Student: Which surface of the target does this antibody Fv cover?

Tutor: The target is a LytTR family transcriptional regulator DNA-binding domain-containing protein. The Fv covers its N-terminal segment, neighboring strands and a helix, a largely hydrophobic patch with some exposed backbone.

Student: Here is the target sequence: MIELNVKDVLFFETHRNREMIVLHTQNEQFYAPGTLKYWTEALRASGERFEIIDRNNAAHLTKVKHVDRRFRIAYFSEGKDAKKCTISINNVAKVLAFLETKKGLA

And the starting design: VH: QVQLVQSGAEVKKPGSSVKVSCKASGGTSSIYSIHWVRQAPGQGLEWIGRIFTITGATNYNQKFKGRATITADKSTSTAYMELSSLRSEDTAVYYCARDSVTPAFGLHYWGQGTLVTVSS VL: QIQLTQSPSSLSASVGDRVTITCSASSSSNFLYWYQQKPGKAPKAWIYYINKLESGVPSRFSGSGSGTDYTLTISSLQPEDFATYYCQQYTFYYSTFGGGTKVEIK

How should I read the comparisons?

Tutor: All structures and outcomes are computed, and none has been confirmed by experiment. H: and L: mark the binder's heavy and light chains, and target residues have no prefix. Numbering is sequential along each chain.

Student: What does H:A104F do in CDR-H3?

Tutor: Predicted binding is about the same, so the starting design stays. Alanine only grazes Y31, whereas phenylalanine rests against M20 and Y31. Meanwhile, L:F31 loses its contact with A32, which may offset the gain.

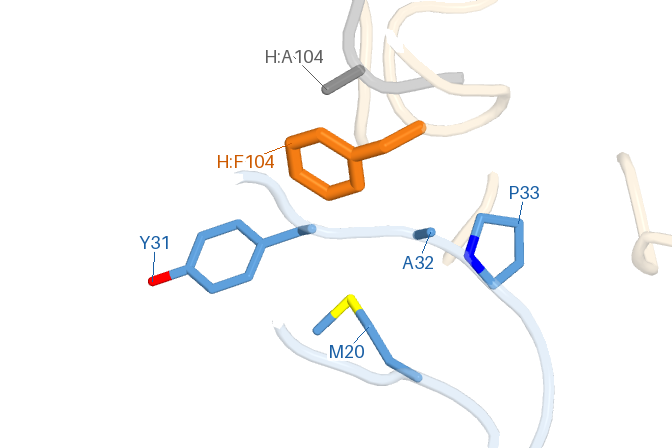
H:A104F beside M20, Y31 and P33, with the old side chain gray, the new one orange and target residues blue. Each close-up shows one of several predicted models, with close polar atoms joined by dashes; the text follows the consensus of the predictions, so the two can differ.

Student: And H:F105N/L:Y49G/L:F92N?

Tutor: This is a poorer predicted binder, with no reliable placement on the target. In the starting design, H:F105 covers M1 and F30, L:F92 covers P33 and Y38, and L:Y49 brushes M20 and Y31. Removing three rings probably sacrifices hydrophobic packing, though their shares cannot be separated.

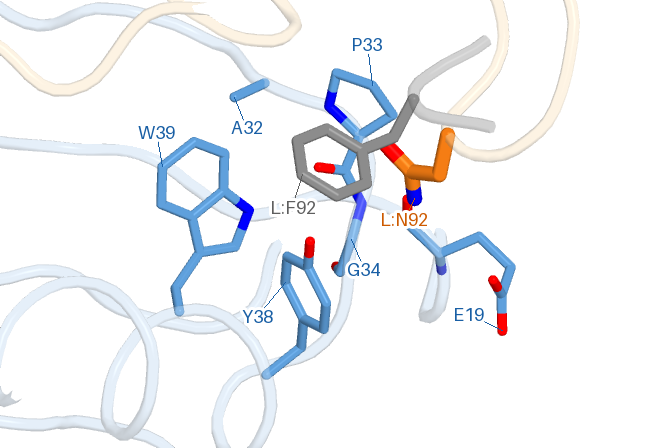
L:F92N laid onto the earlier design's pose, near P33 and Y38.

Student: How about H:S29G/H:F52H/L:F31Y?

Tutor: It is a far poorer predicted binder, and its pose is uncertain. Originally, H:S29 hydrogen-bonds to E3 and the L4 backbone, H:F52 meets Y38, W39 and A42, and L:F31 lies across M20 and Y31 through P33. More polar rings may suit those patches badly, and glycine may loosen CDR-H1.

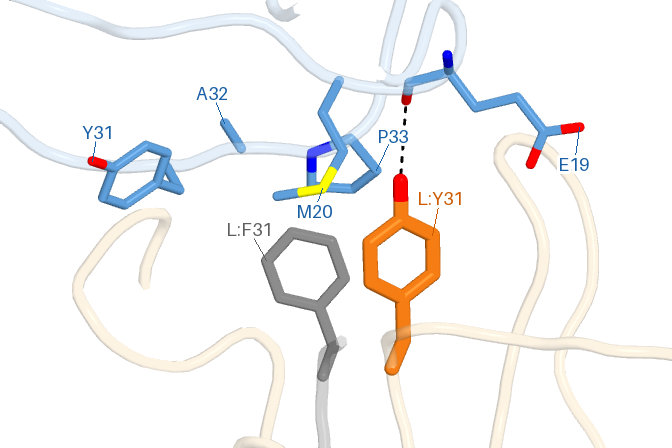
L:F31Y with M20, Y31, A32 and P33.

Student: What comes of H:A104E/L:F92Q?

Tutor: The pair gives a better predicted binder and becomes the best design so far. H:E104 leans on Y31, which alanine hardly reaches. In CDR-L3, glutamine keeps the contacts with P33 and Y38 and adds G34, while its backbone hydrogen-bonds to Y38. This comparison alone cannot say which substitution helps.

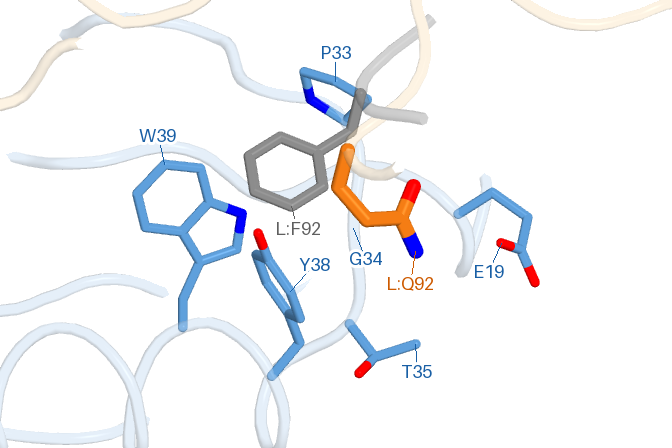
L:F92Q with P33, G34 and Y38.

Student: What if H:E104A then restores the alanine?

Tutor: That is a better predicted binder again, and it carries forward. It gives up most of the contact with Y31, so packing does not explain the gain. Only L:F92Q now differs from the start, which isolates that substitution as favorable.

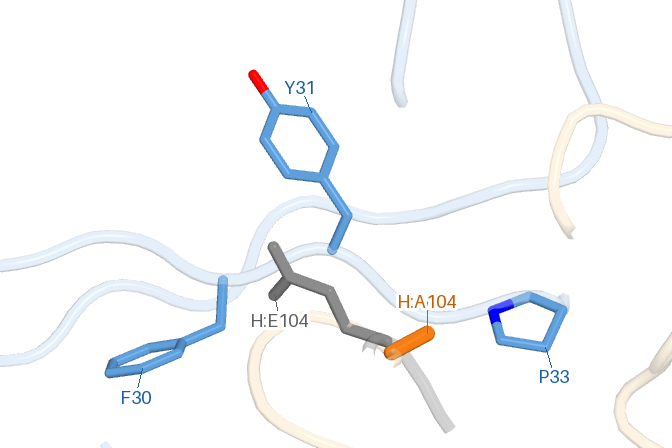
H:E104A near F30, Y31 and P33.

Student: How does H:S30V/H:R98H/H:T102L fare?

Tutor: It comes out a much poorer predicted binder, without a dependable pose. Beforehand, H:S30 hydrogen-bonds along L4, N5 and V6, H:R98 forms a salt bridge with E3, and H:T102 touches F30. Valine lacks serine's hydroxyl, and histidine is shorter than arginine and mostly uncharged, so lost polar pairing is plausible.

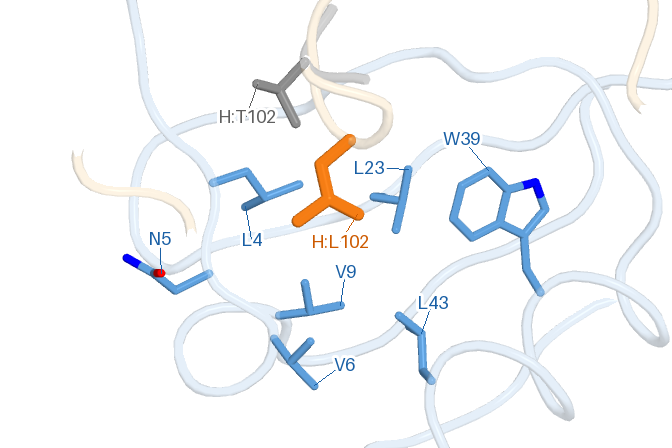
H:T102L laid onto the earlier design's pose, with L4, V6 and W39.

Student: What about H:T55E alone, in CDR-H2?

Tutor: The result is a far poorer predicted binder. Both side chains sit against A42, and CDR-H3 even gains contacts, so the contacts leave this unexplained. Placing a charge against a nonpolar part of the helix may be costly.

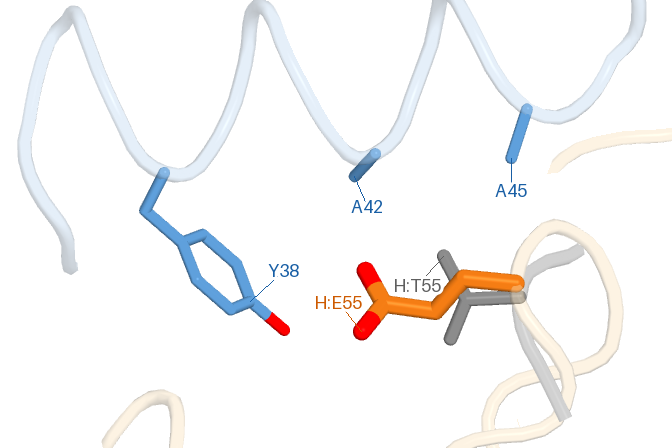
H:T55E beside Y38, A42 and A45.

Student: And H:I31F/H:R98H/L:Y90I?

Tutor: This variant is a much poorer predicted binder and cannot be placed with confidence. H:I31 normally nestles among L4, N5, V6, W39 and L43, where a ring may be too bulky. The arginine that pairs with E3 is also gone, while L:Y90 has only a faint P33 contact to lose. No single cause is isolated.

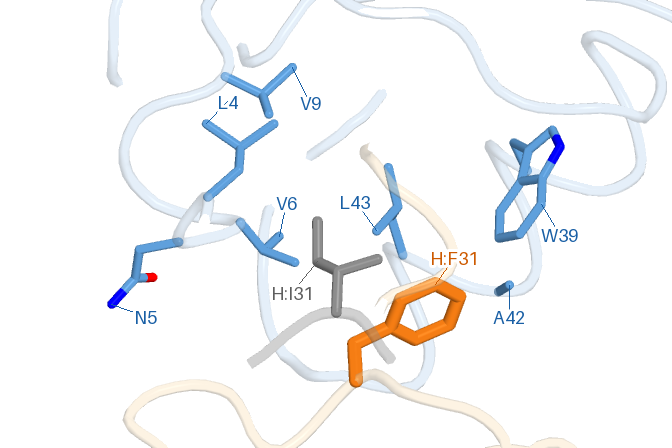
H:I31F among V6, W39 and L43.

Student: What does H:S30V do by itself?

Tutor: It is enough to make a far poorer predicted binder. Serine's hydrogen bonds along L4 to V6 give way to glancing contact with L4 and N5, and H:I31 loses N5. CDR-H1 seems to need a small polar residue here to lie close to the target's backbone.

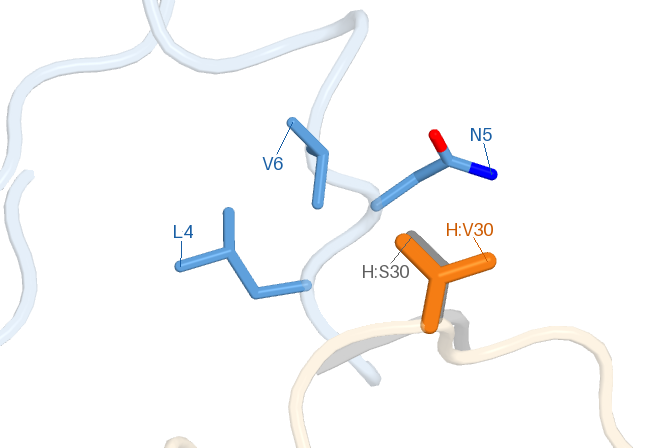
H:S30V next to L4, N5 and V6.

Student: And H:S30Y/H:V101L/L:S29G?

Tutor: Again the variant is a far poorer predicted binder, with an unresolved pose. It replaces that same hydrogen-bonding serine, enlarges H:V101 where it meets W39, and trims L:S29, which skims R18. Losing H:S30 could suffice, judging by valine, but the others may contribute.

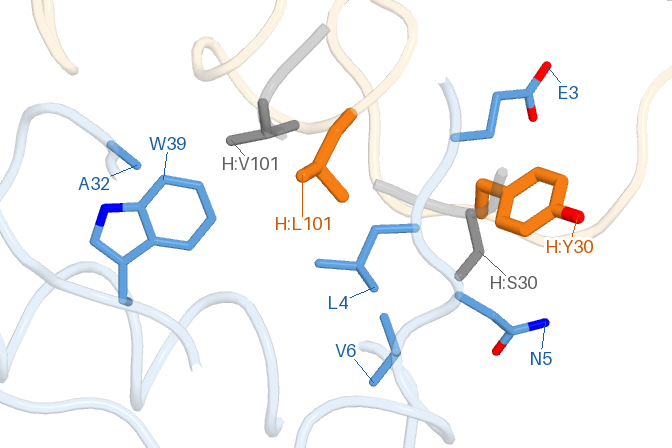
H:S30Y/H:V101L with L4, N5, V6 and W39.

Student: What happens with H:P103R in CDR-H3?

Tutor: It yields a better predicted binder, now the best design so far. Proline only brushes Y31 and arginine only brushes I2, so direct contact offers little explanation. Removing proline's backbone constraint may let the loop settle differently.

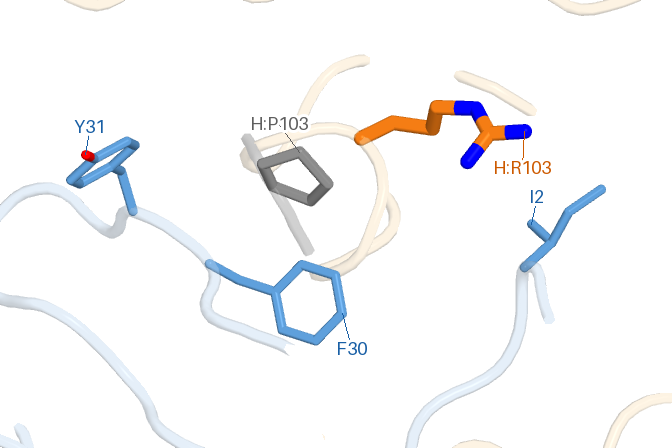
H:P103R near I2, F30 and Y31.

Student: And L:Y90L in CDR-L3?

Tutor: It is a comparable predicted binder, so the best design so far stands. Leucine packs against P33 as tyrosine does, suggesting that the ring is dispensable. H:T28 and H:S29 lose hydrogen bonds without evident net cost.

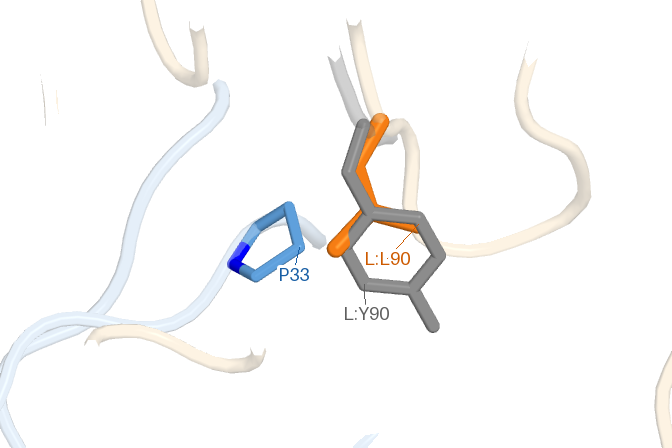
L:Y90L beside P33.

Student: What about the combination H:F52L/H:A57D/L:Y90L?

Tutor: This is a better predicted binder, and all three substitutions carry forward. H:L52 keeps Y38 but releases W39 and A42. H:D57 hydrogen-bonds to Y38, where alanine has no lasting contact. L:L90 stays on P33, and L:Q92 gains a hydrogen bond to the T35 backbone. Since L:Y90L alone is neutral, the CDR-H2 pair probably matters, though neither member can be singled out.

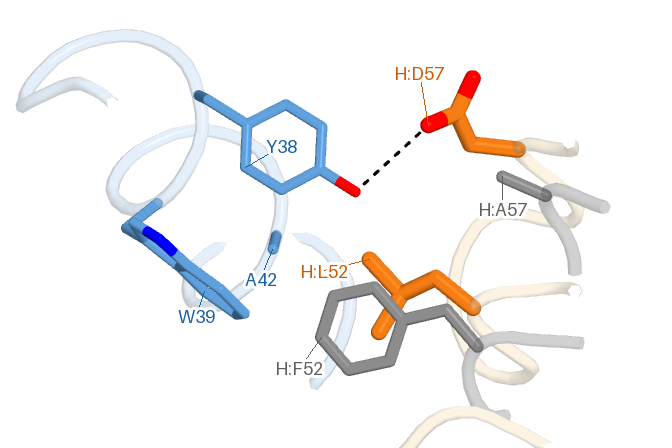
H:F52L/H:A57D with Y38, W39 and A42.

Student: How does H:T53P/H:A104G/L:Q92G compare?

Tutor: Predicted binding hardly changes, and the variant is not kept. Both heavy-chain positions have little or no target contact, before or after. L:G92 abandons G34, T35 and Y38 and just grazes P33. New packing elsewhere, including H:F105 on P33, may compensate.

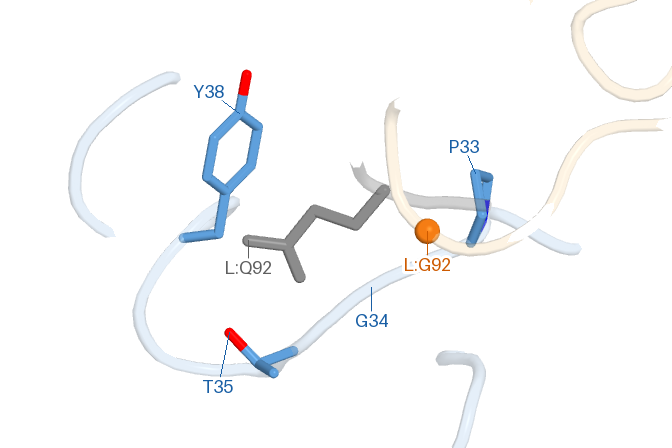
L:Q92G near P33, G34, T35 and Y38.

Student: And a shorter side chain, with L:L90V?

Tutor: That makes a roughly equal predicted binder, so leucine stays. Valine scarcely reaches P33, but H:F105 picks that residue up. The hydrogen bond from H:D57 to Y38 also disappears, which suggests it is not essential.

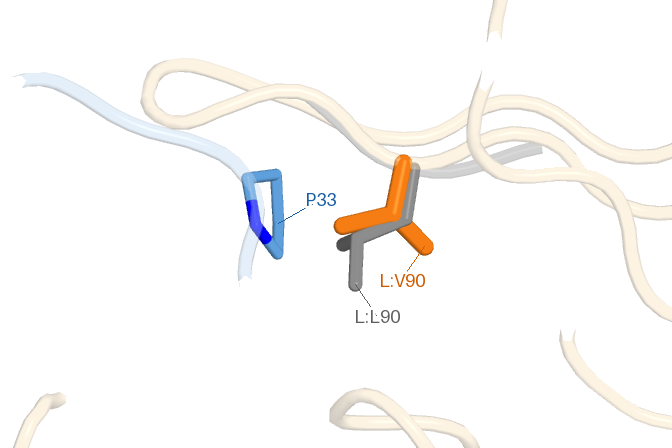
L:L90V beside P33.

Student: What does H:T28Y/H:T102I do?

Tutor: It makes a poorer predicted binder. H:I102 touches more of the N-terminal segment, but lacks the hydroxyl that lets threonine bond to the backbone of M1 and I2. At H:Y28, the backbone hydrogen bond to E3 is lost, and CDR-H2 loses contacts with Y38. The added packing apparently cannot repay these losses.

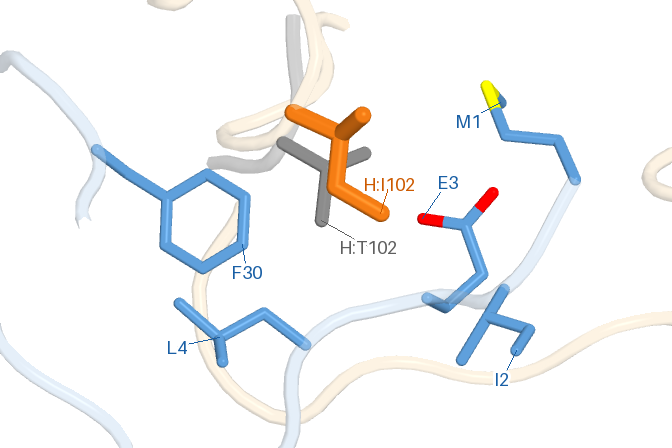
H:T102I with M1, I2, E3 and F30.

Student: And H:R103A/H:F105P?

Tutor: This too is a poorer predicted binder. H:A103, like arginine, makes only marginal contact. H:F105 by now lies against A32 and W39, whereas proline merely skims Y31. Losing that ring is a likely cause, although either substitution could reshape the loop.

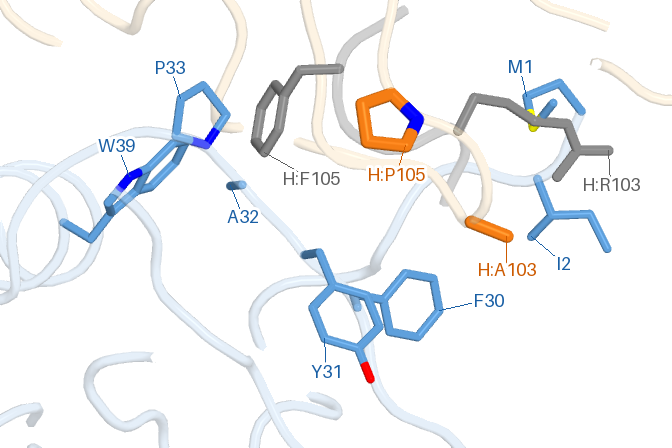
H:R103A/H:F105P near I2, Y31, A32 and W39.

Student: What about H:F105V/L:F31Y?

Tutor: The variant is a far poorer predicted binder, and its pose shifts. H:V105 loses A32 and W39 and finds no stable partner. L:Y31 barely reaches M20, leaving the patch from Y31 to P33 that phenylalanine covers. Both phenylalanines may help anchor the Fv, but neither is changed alone.

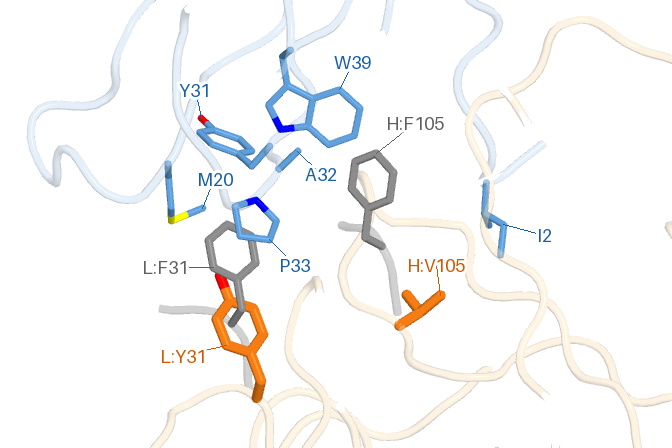
H:F105V/L:F31Y with M20, Y31, A32, P33 and W39.

Student: Which design is best overall?

Tutor: The one carrying H:F52L/H:A57D/H:P103R/L:Y90L/L:F92Q. It is a far better predicted binder than the start, with a confidently modelled interface. Its sequence is: VH: QVQLVQSGAEVKKPGSSVKVSCKASGGTSSIYSIHWVRQAPGQGLEWIGRILTITGDTNYNQKFKGRATITADKSTSTAYMELSSLRSEDTAVYYCARDSVTRAFGLHYWGQGTLVTVSS VL: QIQLTQSPSSLSASVGDRVTITCSASSSSNFLYWYQQKPGKAPKAWIYYINKLESGVPSRFSGSGSGTDYTLTISSLQPEDFATYYCQQLTQYYSTFGGGTKVEIK

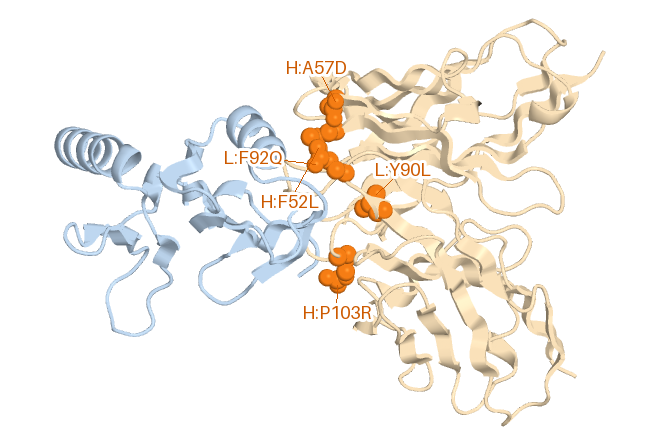
The whole final complex, with the target pale blue, the binder pale orange and side chains that differ from the start as orange spheres.

Student: So what does this target want from a binder?

Tutor: Along the N-terminal segment, the predictions favor polar partners: H:S29, H:S100 and H:T102 for the exposed backbone, and H:R98 and H:Y109 for E3. They also favor keeping H:S30, although its contacts vary between designs.

On the hydrophobic surface, they favor aliphatic H:I31 against V6, W39 and L43, and nonpolar rings at H:F105 and L:F31 over the strands. Around Y38, they prefer L:Q92 to phenylalanine, along with H:L52 and H:D57 as a pair. In CDR-H3, H:R103 is preferred to proline, while H:A104 and L:L90 tolerate some changes in size.

The clearest things to avoid are valine in place of H:S30 and glutamate in place of H:T55. Combined substitutions also argue against replacing H:R98, H:F105 or L:F31, or trading hydrogen bonds to the target's backbone for extra bulk.